The target is a GNAT family acetyltransferase from Turicibacter.

Target sequence: MLQVVNIKQSPIGTEKAIQYIQNVWNHQNQVSQFYDEICHLSLAGDSLNDFYVLVNDEKIIGCCGLIKNDVLKKADRYPWITSLYIDEVYRGRNYGQLLMNHVIHRAQLLGYPKVYLTTGKTDYYRRHGWRELESDLNEKTNKIYYKKLTEQR

Starting antibody Fv, numbered sequentially along each chain: VH: QVQLQQSGAELAKPGASVNLSCKASGYTFDYPYDHWVKQRPGQGLEWIGYIWDSFDFVSYNQQFKDKATLTADKSSSTAYMQLSRLTYEDSSVYYCARDPFNFEINDFLMRVWGTGTTVTVSS VL: DVLMTQIPLSLPVSLGDQASISCRSSQNLLLASGNTYLEWYLQKPGQSPKLLIYKVSNRASGVPDRFSGSGSGTDFTLKISRVEAEDLGVYYCFQSSGLIKTFGSGTKLEIK

A model of the two together, with the target as the first chain:
Amino acid sequence: MLQVVNIKQSPIGTEKAIQYIQNVWNHQNQVSQFYDEICHLSLAGDSLNDFYVLVNDEKIIGCCGLIKNDVLKKADRYPWITSLYIDEVYRGRNYGQLLMNHVIHRAQLLGYPKVYLTTGKTDYYRRHGWRELESDLNEKTNKIYYKKLTEQR
Amino acid sequence: QVQLQQSGAELAKPGASVNLSCKASGYTFDYPYDHWVKQRPGQGLEWIGYIWDSFDFVSYNQQFKDKATLTADKSSSTAYMQLSRLTYEDSSVYYCARDPFNFEINDFLMRVWGTGTTVTVSS
Amino acid sequence: DVLMTQIPLSLPVSLGDQASISCRSSQNLLLASGNTYLEWYLQKPGQSPKLLIYKVSNRASGVPDRFSGSGSGTDFTLKISRVEAEDLGVYYCFQSSGLIKTFGSGTKLEIK
Repeated sequence: MLQVVNIKQSPIGTEKAIQYIQNVWNHQNQVSQFYDEICHLSLAGDSLNDFYVLVNDEKIIGCCGLIKNDVLKKADRYPWITSLYIDEVYRGRNYGQLLMNHVIHRAQLLGYPKVYLTTGKTDYYRRHGWRELESDLNEKTNKIYYKKLTEQR
Repeated sequence: QVQLQQSGAELAKPGASVNLSCKASGYTFDYPYDHWVKQRPGQGLEWIGYIWDSFDFVSYNQQFKDKATLTADKSSSTAYMQLSRLTYEDSSVYYCARDPFNFEINDFLMRVWGTGTTVTVSS
Repeated sequence: DVLMTQIPLSLPVSLGDQASISCRSSQNLLLASGNTYLEWYLQKPGQSPKLLIYKVSNRASGVPDRFSGSGSGTDFTLKISRVEAEDLGVYYCFQSSGLIKTFGSGTKLEIK
């Protein structure tokens, strides 16, 4: 059965969920102490620093995080979607969108007016209702995008 | 150069509470967090906990979760620790310590230490 | 909580000697990210502690190259190749691989 769960409520255990996410960061060359620490903090209460895993029949096949601040971002822009990953053999089935939608809905329930991310896949995000923020980032041509969550006007 | 200035010595009676402060000066980054460390006379170091104010997180050593309350005021660059229900065992030097957070280094170490605040509990 | 055991508790030396201090953790400190957050601190008499080594083997700024750290998993060592008078004091290992951080019991480096 396919489900998105917070790592605190993972049916295969919190420790295995944390290990999965840390392995993703290792593969993405994001091995700073900031990420190890923020992952541990996601266990410490009802903070804004939540991580989610996509579970298929007791196997973790993807993850995504919703954190207050990213290490390279200014403190006035939050929350951030980070660490979106789907195992290669499960790509192309809209599972990334499933994780993303779950995290966006979580940010909406928490009452945030916007959610942020950085990506190099600019065409995809523009077509899916994300707006590009003026970027001062000089790394890897990545751009900052945001999505309004409480748009009424 | 970041410096941590801690509040002055405290003399208190058993059962009272005290508030210790730790003010950062010189140079700070957007995501500071502060460790607090206890040292009884002639004894080793005990990690009390840390506060990561930008993420609204406080973590405590289990032994101190009912003793210490950590808070911070980002506008004044000051971290605080309240010690409650004091006993003679709380007589110690209390240190604050911080890694001046730098995105290029991104280390969460105790690189800068305050000089310590002595708390004496006596009747 | 992760217990950090230091050996020896007291290490008498003559100046110029090589010194070696052991630290053992009750749990593996290697994270799946590949990081191990083990640190060494020195507290000289009457002073605040000072960071010497971080991430097992990296010397902090201003720390002489006679200090070296090594180890992995649960077993770690701090070595001082030629002890100088300024090296005397109490050495603490510290782990921050978990959410709850812990100090070792301390090793006093003192003159024979």

All structures and binding outcomes here are computed predictions, not measurements.

## Step 1

Q: Heavy Phe55 packs against target Phe34, Ile38, Asn49 and Asn69, and light Leu99 against target His40. Rate heavy phenylalanine 55 to leucine with light leucine 99 to valine: helps, hurts, or neutral?

A: Neutral, as predicted, so the starting design remains the incumbent. Val99 still meets His40, while Leu55 keeps only Asn69, suggesting that the ring's other contacts are dispensable.

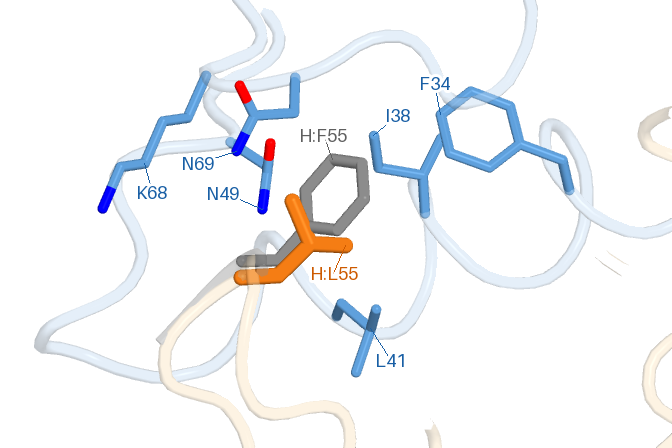
Heavy phenylalanine 55 to leucine (old side chain gray, new orange), with target Phe34, Ile38, Asn49 and Asn69 among the blue residues. The close-ups each come from a single predicted structure, whose polar contacts are dashed; a bond that most other predictions lack is treated as absent in the text.

## Step 2

Q: Light Leu31 rests on target Asp36, and light Ser97's backbone hydrogen-bonds to target His40. Is binding better after light leucine 31 to tyrosine and serine 97 to alanine, or not?

A: Not. It's predicted to be worse, with no reliable pose. Alanine retains the bonding backbone, so crowding by tyrosine is plausible, though untested alone.

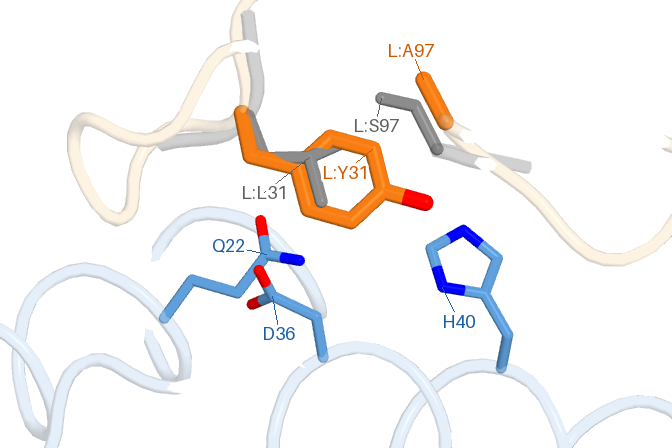
Light leucine 31 to tyrosine and serine 97 to alanine, with target Gln22, Asp36 and His40.

## Step 3

Q: Light Ala32 sits against target Gln19 and Gln22. Identify the impact of light alanine 32 to aspartate on binding strength.

A: Predicted strength decreases, and the pose becomes uncertain. This helical patch may leave a larger, charged side chain poorly solvated.

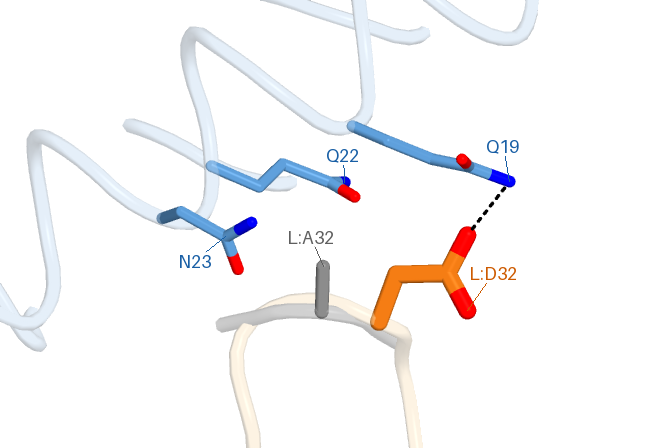
Light alanine 32 to aspartate, with target Gln19, Gln22 and Asn23.

## Step 4

Q: Heavy Phe101 has no consistent target contact. Light Tyr37 packs against target Gln33 and Asp36, hydrogen-bonding to Gln33's backbone and to Asp36. How would you describe the impact of heavy phenylalanine 101 to proline with light tyrosine 37 to valine?

A: Negative for predicted binding, with no dependable pose. Valine lacks tyrosine's reach and hydroxyl, and proline could distort heavy CDR3.

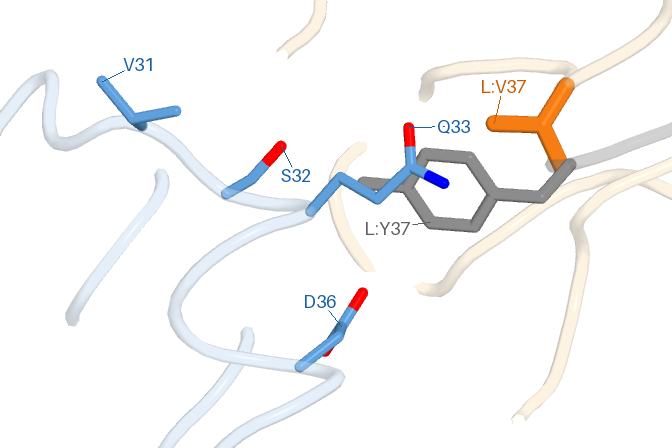
Light tyrosine 37 to valine, with target Gln33 and Asp36.

## Step 5

Q: Heavy Phe108 packs against target Gln33 and Phe34, its backbone bonding to Gln33; light Ala32 touches target Gln19 and Gln22. Would heavy phenylalanine 108 to proline with light alanine 32 to serine improve on the incumbent?

A: No, a predicted setback, without a clear pose. Proline removes both the aromatic ring and the backbone NH, making it the likelier cause, though unproven.

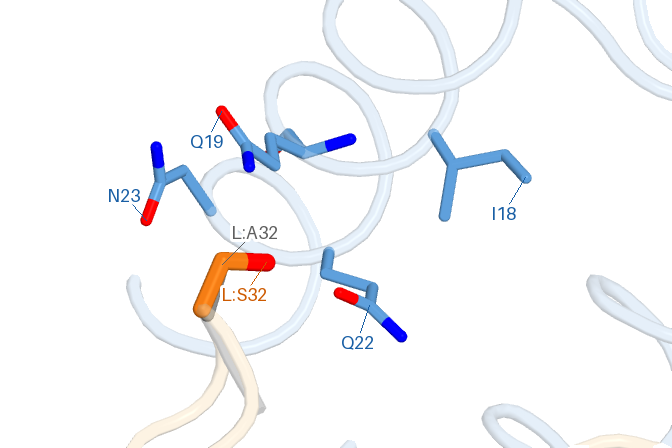
Light alanine 32 to serine, overlaid on the earlier pose near target Gln19 and Gln22.

## Step 6

Q: Heavy Tyr50 touches and hydrogen-bonds to target Glu37, while light Tyr37 engages target Gln33 and Asp36. Rate heavy tyrosine 50 to histidine with light tyrosine 37 to glutamine: helps, hurts, or neutral?

A: Hurts, by prediction, and the pose is unresolved. Both replacements can hydrogen-bond but may be too short to reach these partners.

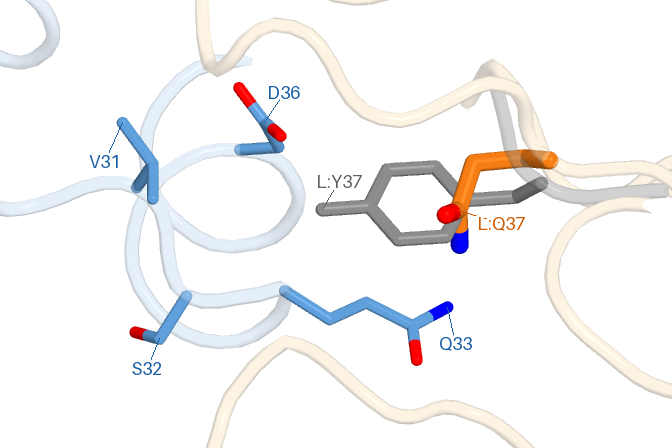
Light tyrosine 37 to glutamine, overlaid on the earlier pose near target Gln33 and Asp36.

## Step 7

Q: Heavy Tyr31 lies against target Asn69, Lys73 and Ala75, hydrogen-bonding to the backbone of the last two; light Ala32 meets target Gln19 and Gln22. Is binding better after heavy tyrosine 31 to phenylalanine and light alanine 32 to serine, or not?

A: Not. Modelled binding is worse, and no convincing pose emerges. Losing the hydroxyl may release the target loop, although serine's share is unknown.

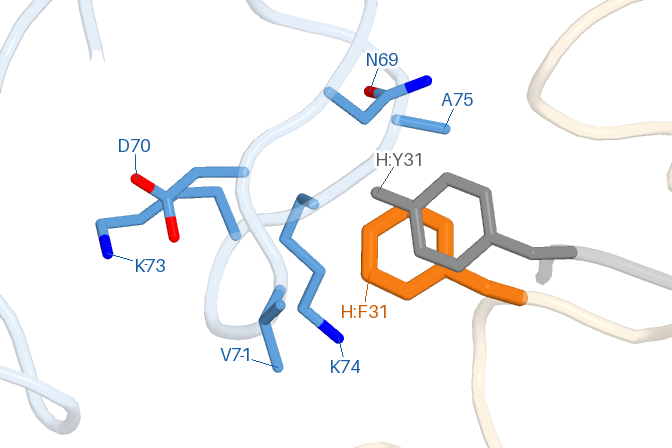
Heavy tyrosine 31 to phenylalanine, with target Asn69, Lys73 and Ala75.

## Step 8

Q: Heavy Phe55 contacts target Phe34, Ile38, Asn49 and Asn69; heavy Asp107 grazes target Gln33. Identify the impact of heavy phenylalanine 55 to glutamate with aspartate 107 to glutamine.

A: Predicted binding strength increases greatly, making this the incumbent. Glu55 has no persistent contact, and Gln107 still only grazes Gln33. Heavy Phe57 trades target Ala44 for Ile38, and light Leu99 gains target Glu37 and Leu41. Heavy Asp56 loses its salt bridge to target Lys68, and light Ala32 leaves target Gln19. These changes do not clearly explain the gain or credit either substitution.

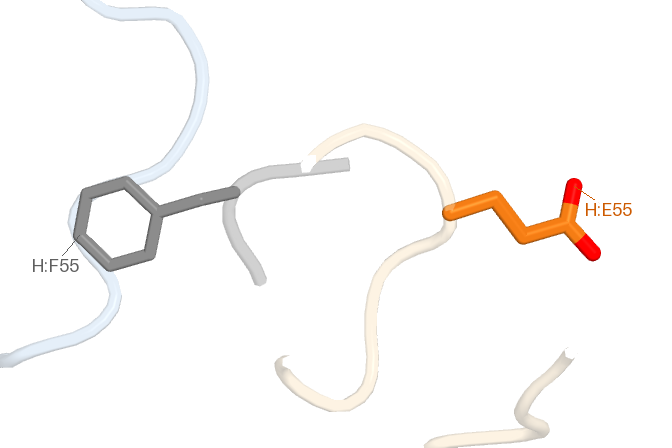
Heavy phenylalanine 55 to glutamate, with the old binder overlaid on the new pose and no target residue near enough to draw.

## Step 9

Q: Heavy Asn106 shares a backbone-to-backbone hydrogen bond with target Gln33; heavy Leu109 makes no lasting target contact. How would you describe the impact of heavy asparagine 106 to serine with leucine 109 to glycine?

A: Strongly negative, the prediction says, with no trustworthy pose. Smaller residues, especially flexible glycine, may loosen the loop that presents this backbone.

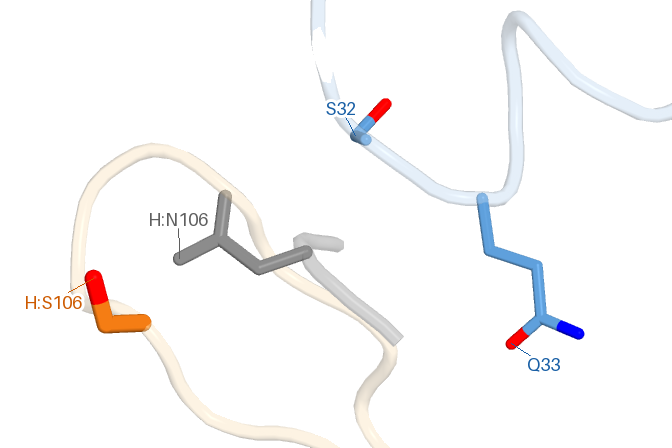
Heavy asparagine 106 to serine, overlaid on the earlier pose near target Ser32 and Gln33.

## Step 10

Q: Heavy Tyr31 now rests on target Val71, and light Tyr37 still packs and bonds with target Gln33 and Asp36. Would heavy tyrosine 31 to isoleucine with light tyrosine 37 to histidine improve on the incumbent?

A: No, a large predicted setback. Ile31 only brushes target Ala75. His37 keeps the Gln33 packing and Asp36 bond but loses the Gln33 backbone bond and Asp36 packing. Both positions may need tyrosine's reach.

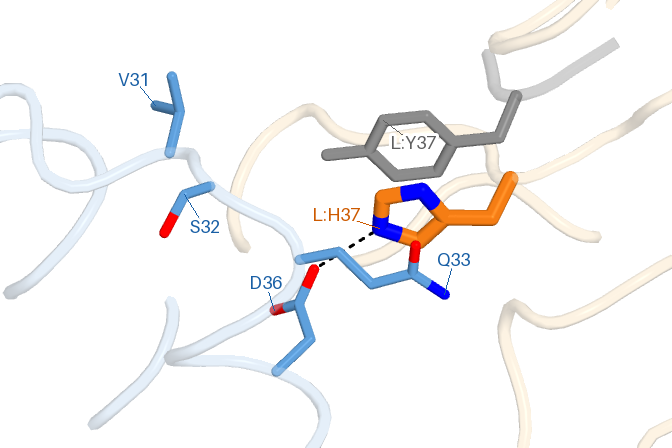
Light tyrosine 37 to histidine, with target Gln33 and Asp36.

## Step 11

Q: Heavy Tyr33 has no regular target contact, and light Ala32 just brushes target Asn26. Rate heavy tyrosine 33 to arginine with light alanine 32 to serine: helps, hurts, or neutral?

A: Helps, as modelled, and both substitutions join the incumbent. Arg33 forms a salt bridge with target Glu37, and Ser32 packs against target Gln19 and Gln22. Heavy Tyr31 and Ser54 gain contacts with target Asn69, while light Asn35's bond to target Asp36 is among those lost. Charge pairing is a plausible cause, since Ser32 also appeared in two poorer variants, but neither substitution is isolated.

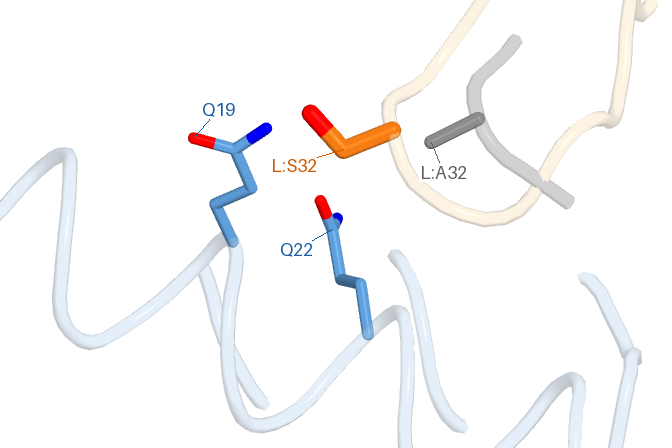
Light alanine 32 to serine, with target Gln19 and Gln22.

## Step 12

Q: Heavy Phe103 packs against target Val71 and Leu72. Is binding better after heavy phenylalanine 103 to arginine, or not?

A: Better, yes, by prediction, and it becomes the incumbent. Arg103 keeps Leu72 but not Val71, and heavy Phe101 gains Leu72. Arginine's aliphatic stem may preserve some packing while making room for the neighboring ring.

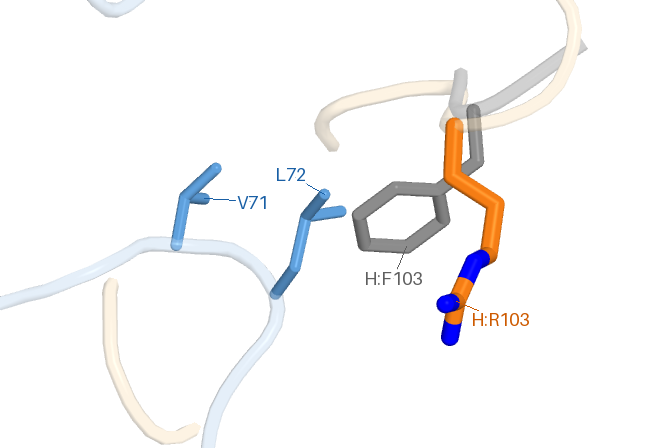
Heavy phenylalanine 103 to arginine, with target Val71 and Leu72.

## Step 13

Q: Target Glu37 takes a hydrogen bond from heavy Tyr50 and a salt bridge from light Lys101. Identify the impact of heavy tyrosine 50 to arginine with light lysine 101 to tyrosine.

A: Computed binding strength decreases sharply. Arg50 now supplies the salt bridge and Tyr101 the hydrogen bond, but the pose shifts and heavy-chain contacts with target Asn69 and Ala75 are lost. The placement of each partner apparently matters.

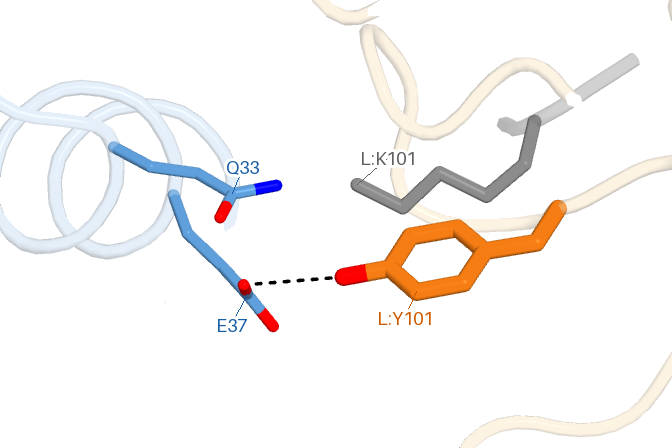
Light lysine 101 to tyrosine, with target Gln33 and Glu37.

## Step 14

Q: Heavy Asn106 touches target Ser32 and pairs backbones with target Gln33, which heavy Gln107 grazes. How would you describe the impact of heavy asparagine 106 to proline with glutamine 107 to leucine?

A: Very negative for predicted binding, leaving the pose in doubt. Proline may disrupt the backbone pairing, and leucine puts a nonpolar group beside polar Gln33.

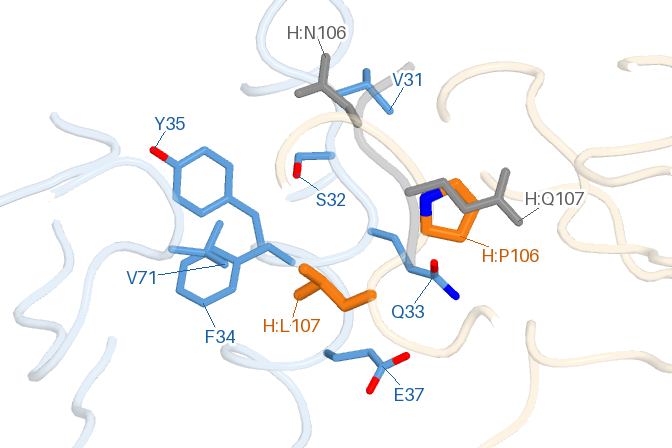
Heavy asparagine 106 to proline and glutamine 107 to leucine, overlaid on the earlier pose near target Ser32, Gln33 and Phe34.

## Step 15

Q: Light Ser32 lies against target Gln19 and Gln22, and light Asn35 against target Val31. Would light serine 32 to alanine with asparagine 35 to arginine improve on the incumbent?

A: No, a major predicted setback. Ala32 keeps only Gln19, and Arg35 still touches Val31 without gaining a salt bridge. Heavy Asp30 loses target Ala75, and heavy Tyr31 loses target Asp70. Arginine's bulk might disturb the fit, but local contacts explain little.

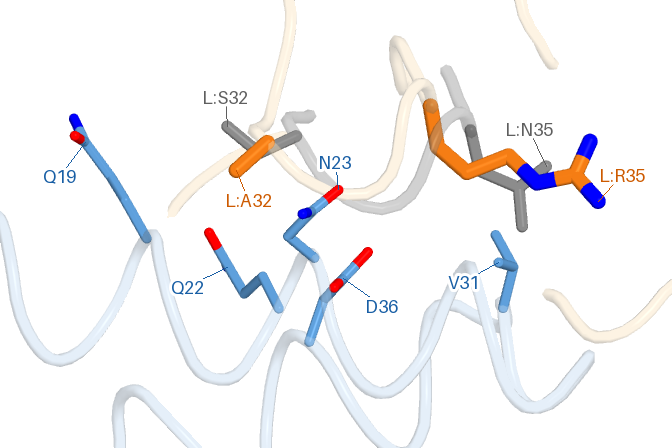
Light serine 32 to alanine and asparagine 35 to arginine, with target Gln19, Gln22 and Val31.

## Step 16

Q: Heavy Phe57 packs against target Leu41; light Tyr37 packs against target Gln33 and bonds to its backbone. Rate heavy phenylalanine 57 to arginine with light tyrosine 37 to glutamate: helps, hurts, or neutral?

A: Hurts badly in the prediction, with no credible pose. Arginine may suit this hydrophobic spot poorly, and target Asp36 could repel glutamate.

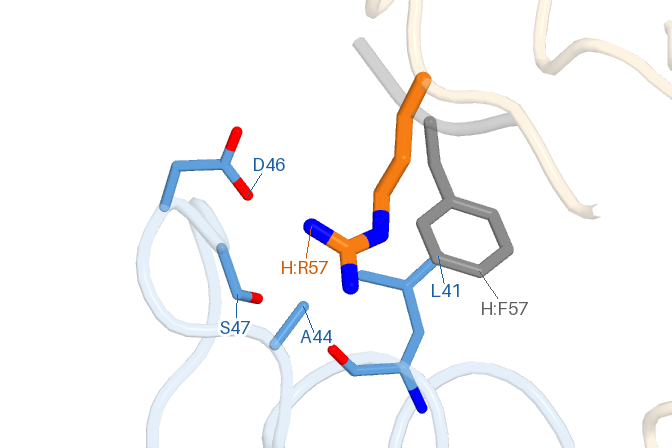
Heavy phenylalanine 57 to arginine, overlaid on the earlier pose near target Leu41 and Ala44.

## What the predictions favor

The best design comes from step 12 and is predicted to bind far better than the start, with a confidently modelled interface. It carries heavy Arg33, Glu55, Arg103 and Gln107, plus light Ser32.

Final sequence: VH: QVQLQQSGAELAKPGASVNLSCKASGYTFDYPRDHWVKQRPGQGLEWIGYIWDSEDFVSYNQQFKDKATLTADKSSSTAYMQLSRLTYEDSSVYYCARDPFNREINQFLMRVWGTGTTVTVSS VL: DVLMTQIPLSLPVSLGDQASISCRSSQNLLLSSGNTYLEWYLQKPGQSPKLLIYKVSNRASGVPDRFSGSGSGTDFTLKISRVEAEDLGVYYCFQSSGLIKTFGSGTKLEIK

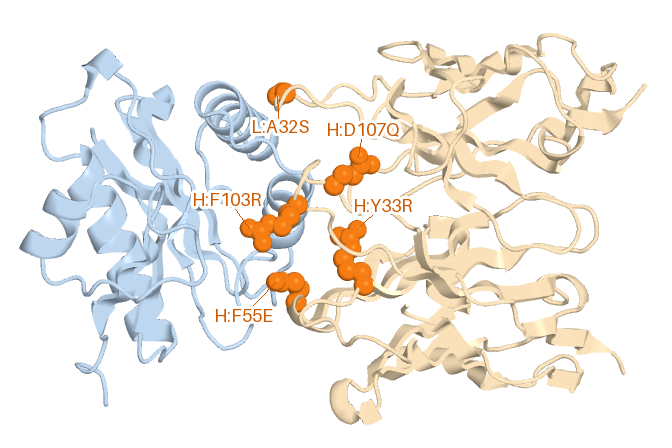
The final complex, target pale blue and binder pale orange, with substituted side chains as orange spheres.

The predictions favor surrounding target Glu37 with positive charges from heavy Arg33 and light Lys101 and a hydroxyl from heavy Tyr50. Target Gln33 takes backbone hydrogen bonds from heavy Asn106 and Phe108, plus a bond from light Tyr37. Target Phe34, Ile38 and Leu41 suit hydrophobic partners, including heavy Trp52, Phe57 and Phe108 and light Leu99.

Heavy Tyr31 grips the backbone of the target loop from Asp70 to Ala75, while heavy Phe101 and Arg103 cover target Leu72. Heavy 55 need not be aromatic: in the final model, its glutamate hydrogen-bonds to target Asn49 and Asn69. Light 32 favors a small, uncharged residue.

The predictions argue against aspartate at light 32 and, less firmly because the substitutions came in pairs, against proline or glycine in heavy CDR3, exchanging the chemistry of Glu37's partners, or replacing heavy Tyr31, heavy Tyr50 or light Tyr37.